The starting design was a 70-residue minibinder directed against a DUF971 domain-containing protein from an Acidobacteriota bacterium.

Target sequence: MTESYDRQAPETLALTGDNHVLQINWDDAHVSRHRLDALRAECPCAHCQGHSPEQSLNLTPAQFAGIQLTDMAVVGRYAYNLVFSDGHNTGIYTLKILYELPNSA

Starting design: LRVEIEYFDDGSVQIFFIRRDPETGTLQFYAKRFPSPDAVTLEAVDRGDPEMRAAMARAIREVRAYAAAQ

The binder presented three strands to the target. Its first ran past target residues Asp71 to Tyr78, its second touched target Met72 and Tyr80, and its third paired backbone to backbone with target Glu11 and Leu13. All structures and outcomes described here were computed, not measured. Each trial altered the best binder so far, called the parent sequence.

## Trial 1: positions 6 and 29

Glu6, which rested on target Val74 and Arg77, was changed to Gln. Phe29, lying among target Leu13, Ala14, Leu15, Leu22, Leu69 and Met72, was changed to Leu. The resulting binder was predicted to be far tighter and became the parent sequence. Gln6 hydrogen-bonded to target Tyr80 and the Arg77 backbone. Leu29 covered less surface but formed a backbone hydrogen bond with target Leu15. Either change could have supplied the gain.

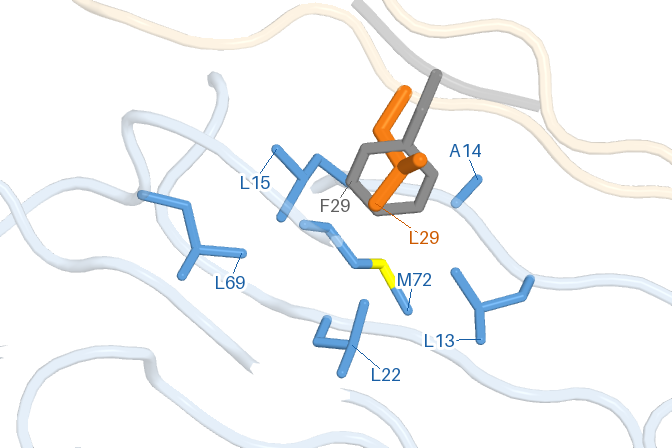
Phe29 to Leu near target Leu13, Leu15 and Met72, with the old side chain gray, the new one orange and target residues blue. Dashes in these pictures mark polar contacts in a single prediction; the text follows the consensus of the predictions, so the two can differ.

## Trial 2: position 2

Arg2, which formed a salt bridge with target Asp71 and a hydrogen bond to the Met72 backbone, was changed to His. By the model's reckoning, the variant was a weaker binder than the parent sequence. His2 only grazed those residues, probably because histidine is shorter and mostly uncharged.

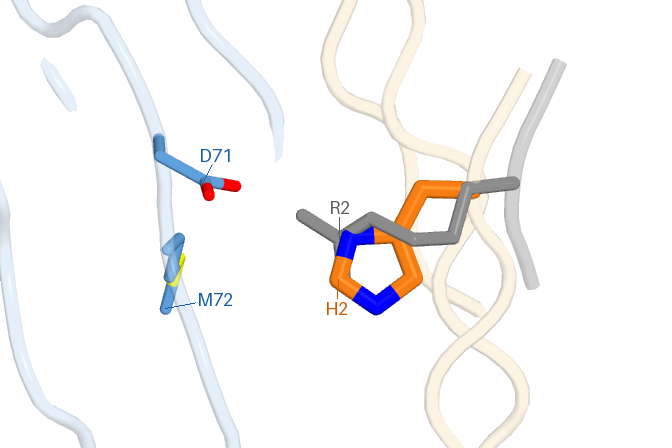
Arg2 to His beside target Asp71 and Met72.

## Trial 3: positions 8, 27 and 33

This trial changed Phe8 to Ile, Leu27 to Phe and Arg33 to Gln. Phe8 had touched target Ala9 and Tyr78, Leu27 had lain against target Leu15 and Leu69 to Asp71, and Arg33 had formed salt bridges with target Glu11 and Asp27. Predicted binding was greatly diminished. The variant could not be placed reliably on the target, so the contacts offered no explanation.

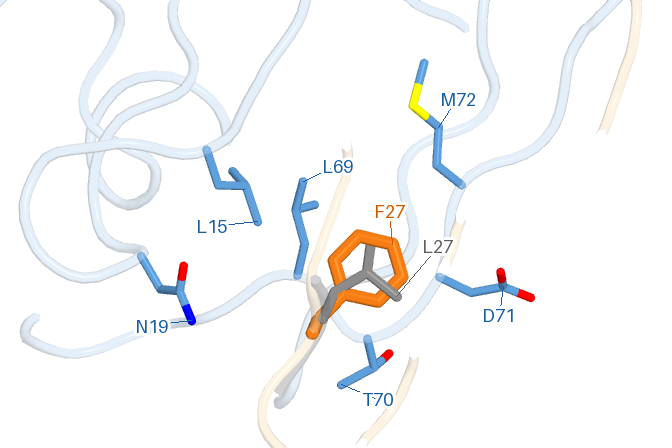
Leu27 to Phe near target Leu15, Asn19 and Leu69 to Met72.

## Trial 4: position 14

Gln14, which touched target Pro10 and hydrogen-bonded to Tyr80, was changed to Tyr. The binder was then expected to grip far more loosely than the parent sequence. Tyr14 kept only the Pro10 contact, and binder Leu29 and Arg33 lost hydrogen bonds to the target backbone. The bulky, rigid ring may have disturbed the neighboring strand.

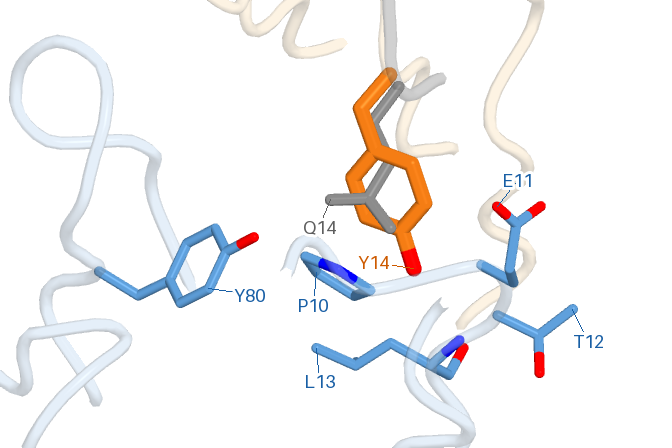
Gln14 to Tyr near target Pro10, Thr12 and Tyr80.

## Trial 5: positions 29 and 30

Leu29, seated on target Leu13, Leu15 and Met72, was changed to Trp, and Tyr30, which skimmed target Thr12 to Ala14, to Thr. Modelled binding deteriorated. Trp29 reached more of the hydrophobic patch, while Thr30 made no lasting contact. Backbone hydrogen bonds from binder positions 29 and 31 to target Leu15 and Leu13 disappeared, suggesting that wider coverage did not compensate for poorer strand pairing.

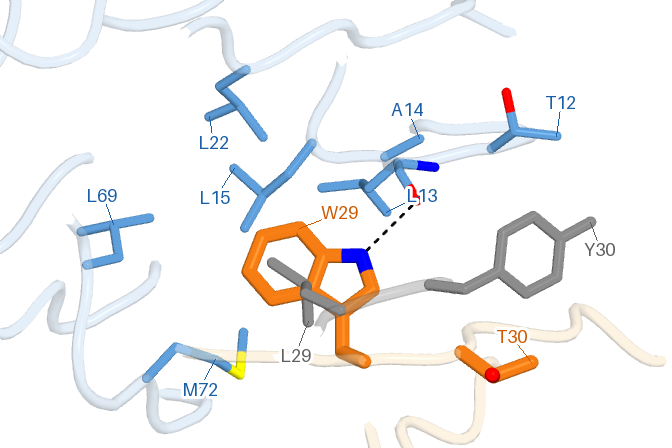
Leu29 to Trp and Tyr30 to Thr near target Leu13, Leu15, Leu22 and Met72.

## Trial 6: positions 20 and 33

Arg20, in faint contact with target Thr70, was changed to Thr, and Arg33, the partner of target Glu11 and Asp27, to Trp. The result was a looser predicted binder than the parent sequence. Thr20 had no stable contact. Trp33 kept its backbone pairing with target Glu11 but could not form salt bridges, a likely cost, although neither change was tested alone.

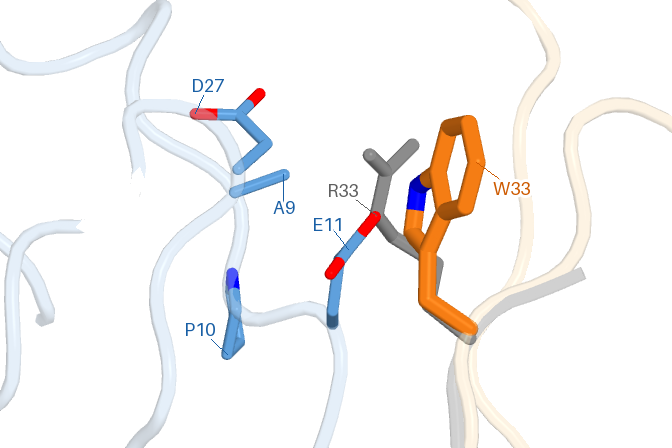
Arg33 to Trp near target Ala9, Pro10, Glu11 and Asp27.

## Trial 7: position 30

Tyr30, with its light touch on target Thr12 to Ala14, was changed to Leu. The model judged this variant weaker than the parent sequence. Leu30 still brushed target Leu13 and Ala14, but binder Leu29 lost its backbone bond to target Leu15. Position 30 may therefore have influenced how its strand lay.

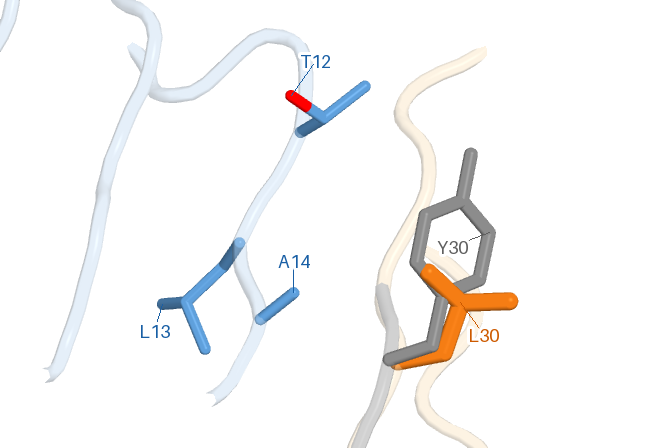
Tyr30 to Leu beside target Thr12, Leu13 and Ala14.

## Trial 8: position 14

Gln14, in contact with target Pro10 and Tyr80, was changed to Met. Predicted binding was enhanced, and this variant became the parent sequence. Met14 gave up the Tyr80 hydrogen bond but nestled against target Pro10 and Thr12, while binder Phe8 also reached Pro10. That bond was evidently dispensable, and a flexible, nonpolar chain seemed to fit where tyrosine had not.

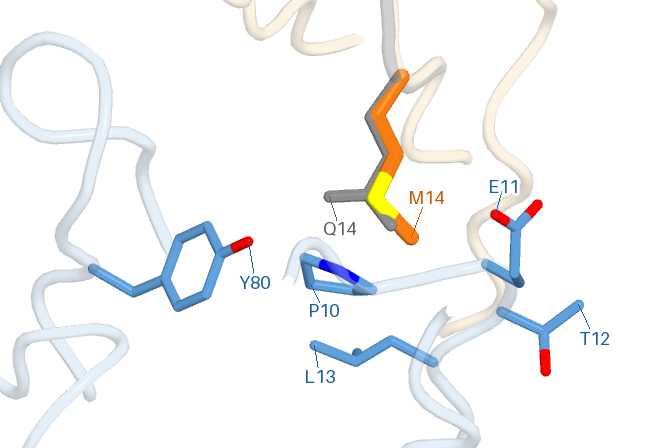
Gln14 to Met near target Pro10, Thr12 and Tyr80.

## Trial 9: positions 4 and 33

Glu4, which touched target Ala73 and hydrogen-bonded to the Val74 backbone, was changed to Asp. Arg33, salt-bridged to target Glu11 and Asp27, was also changed to Asp. The computed grip was far looser than that of the parent sequence. Asp4 retained the hydrogen bond, whereas Asp33 lost the salt bridges and put negative charge near acidic residues. Repulsion was a plausible cause, though the shortening at position 4 may have contributed.

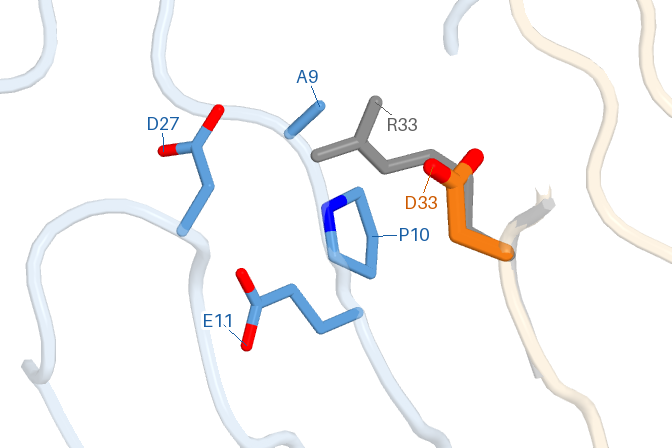
Arg33 to Asp near target Ala9, Pro10, Glu11 and Asp27.

## Trial 10: positions 9, 27 and 30

The changes were Asp9 to Pro, Leu27 to Ile and Tyr30 to Met. Loop residue Asp9 had made polar contacts with target Arg77 and Tyr78, Leu27 had rested on target Leu15 and Leu69 to Asp71, and Tyr30 had skimmed target Thr12 to Ala14. Modelled binding improved, and all three were carried into the parent sequence.

Pro9 lay against target Arg77 and Tyr78, Ile27 added backbone pairing with target Leu69, and Met30 remained peripheral. Proline may have stiffened the loop, and β-branched isoleucine suits strands, but their contributions could not be separated.

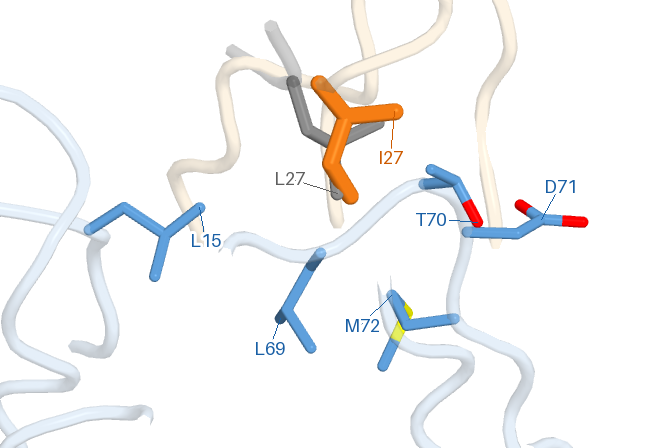
Leu27 to Ile near target Leu15 and Leu69 to Met72.

## Trial 11: position 31

Ala31, paired through its backbone with target Leu13, was changed to Gly. The resulting binder was predicted to be about as tight as the parent sequence, which was retained. Gly31 kept the pairing, so the methyl group apparently added little.

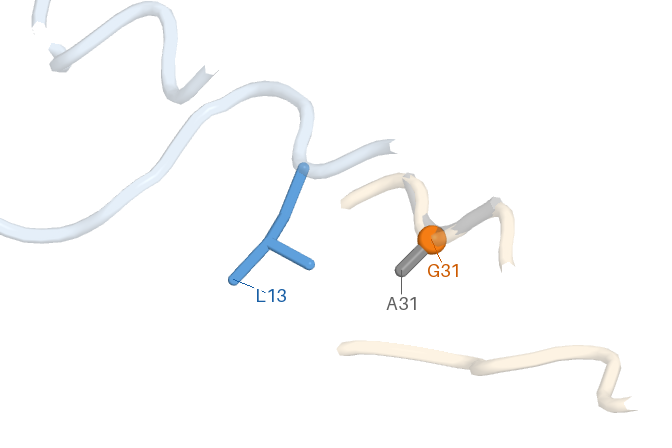
Ala31 to Gly beside target Leu13.

## Trial 12: position 23

Glu23, a loop residue with no lasting target contact, was changed to Lys. By the model's estimate, the variant bound about as well as the parent sequence and did not replace it. Lys23 also stayed clear, presumably too distant for the reversed charge to matter.

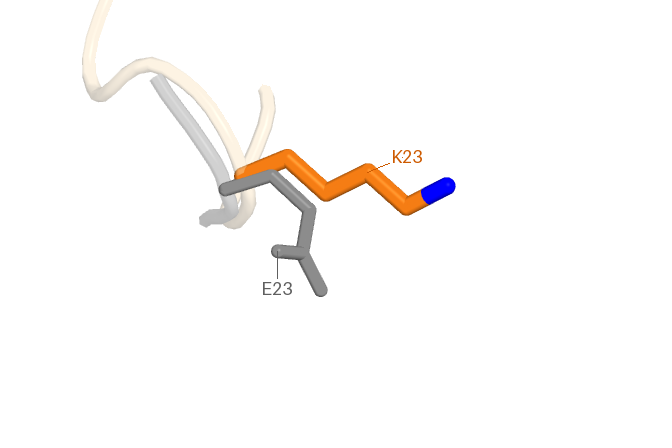
Glu23 to Lys, with no target residue near enough to draw.

## Trial 13: positions 31 and 42

Ala31, the backbone partner of target Leu13, was changed to Gly, and Leu42, in a loop off the interface, to Pro. Predicted binding was essentially unaffected, and neither change was kept. The pairing survived, and the loop seemed to tolerate Pro42, which made no stable target contact.

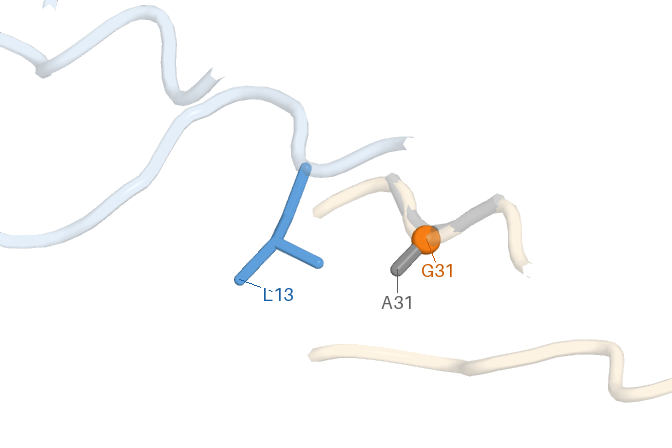
Ala31 to Gly next to target Leu13.

## Trial 14: positions 28 and 48

Gln28, which grazed target Asn19, was changed to Ala, and Gly48, in a loop off the interface, to Leu. The expected grip roughly matched that of the parent sequence, which stayed in place. Ala28 only brushed target Leu15 and Asn19, and Leu48 stayed clear, suggesting that neither side chain mattered much.

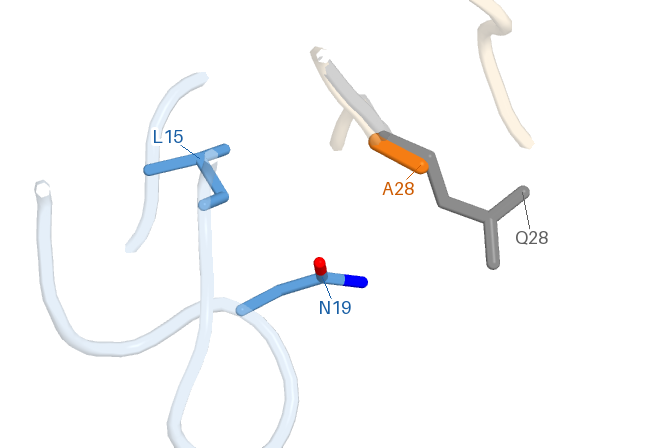
Gln28 to Ala near target Leu15 and Asn19.

## Trial 15: positions 27 and 29

Ile27, lying along target Leu69 to Asp71, was changed back to Leu, and Leu29, on target Leu13, Leu15 and Met72, back to Phe. Computed binding deteriorated. Leu27 kept its backbone bonds and added target Met72. Phe29 reached target Leu22 but lost Met72 and the Leu15 backbone bond. As with tryptophan, a ring here may have hindered strand pairing, though it was not tested alone.

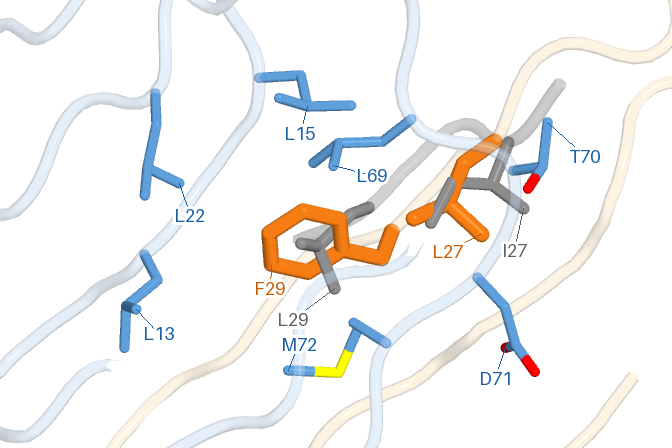
Ile27 to Leu and Leu29 to Phe near target Leu13, Leu15, Leu22 and Leu69 to Met72.

## Trial 16: position 48

Gly48, with no persistent target contact, was changed to Leu on its own. The variant was predicted to bind about as tightly as the parent sequence and was not adopted. Leu48 likewise stayed off the interface, which probably explained the lack of effect.

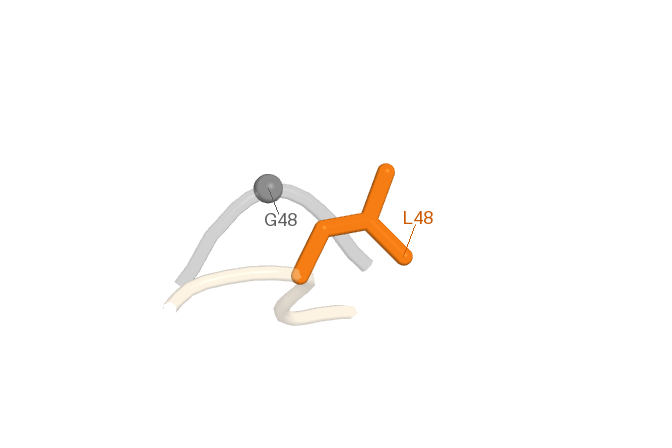
Gly48 to Leu, with no target residue within drawing distance.

## Trial 17: positions 31 and 63

Ala31, paired with target Leu13, was changed to Gly, and Val63, a helix residue off the interface, to Ala. The model reckoned this variant weaker than the parent sequence. Gly31 kept its pairing and Ala63 stayed clear of the target, so the contacts did not explain the decline. Because Gly31 alone had been neutral, shrinking Val63 may have loosened the binder's fold, alone or together with the glycine.

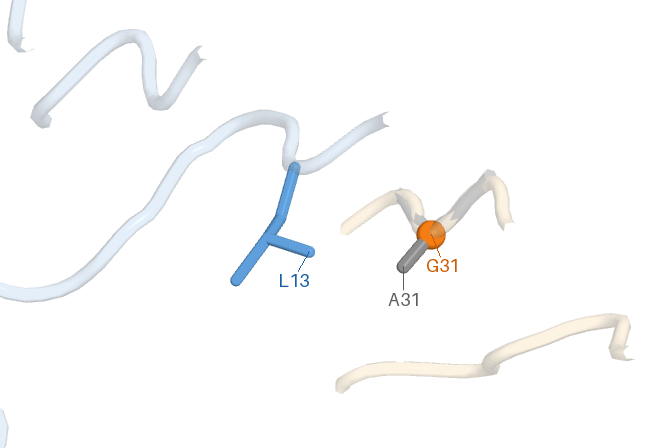
Ala31 to Gly alongside target Leu13.

## What the predictions favored

The best design came from trial 10 and carried Gln6, Pro9, Met14, Ile27, Leu29 and Met30. It was predicted to bind far better than the starting design, with a confidently modelled interface.

Final design: LRVEIQYFPDGSVMIFFIRRDPETGTIQLMAKRFPSPDAVTLEAVDRGDPEMRAAMARAIREVRAYAAAQ

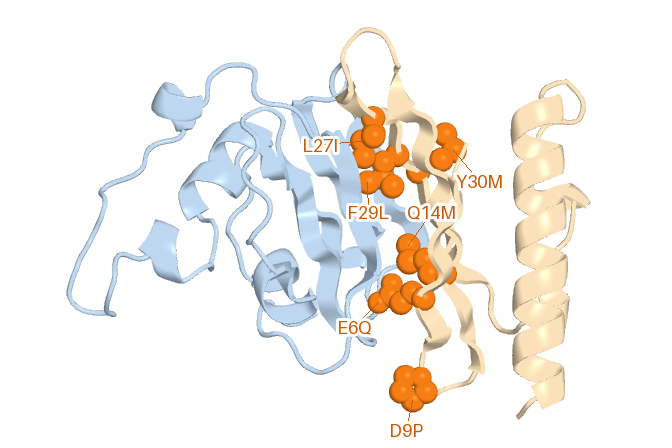
The final complex, with the target pale blue, the binder pale orange and side chains that differ from the start as orange spheres.

The predictions favored a binder whose third strand paired with the target backbone, through Ile27 with target Leu69, Leu29 with Leu15, Ala31 with Leu13, and Arg33 with Glu11. Medium-sized aliphatic side chains suited binder positions 27 and 29, while binder Phe16 and Ile18 helped cover the hydrophobic patch around target Met72. Flexible, nonpolar Met14 suited target Pro10 and Thr12.

At the edges, the predictions favored long, positive side chains, with binder Arg2 facing target Asp71 and Arg33 facing target Glu11 and Asp27. Binder Glu4 and Gln6 supplied hydrogen bonds around target Val74, Arg77 and Tyr80, and Pro9 rested on target Arg77 and Tyr78.

Binder changes to avoid were His2, Tyr14 and Leu30. Evidence from combined changes also argued against aromatic rings at position 29, replacing Arg33 and shrinking Val63. The loop changes at positions 23, 42 and 48 offered no predicted gain.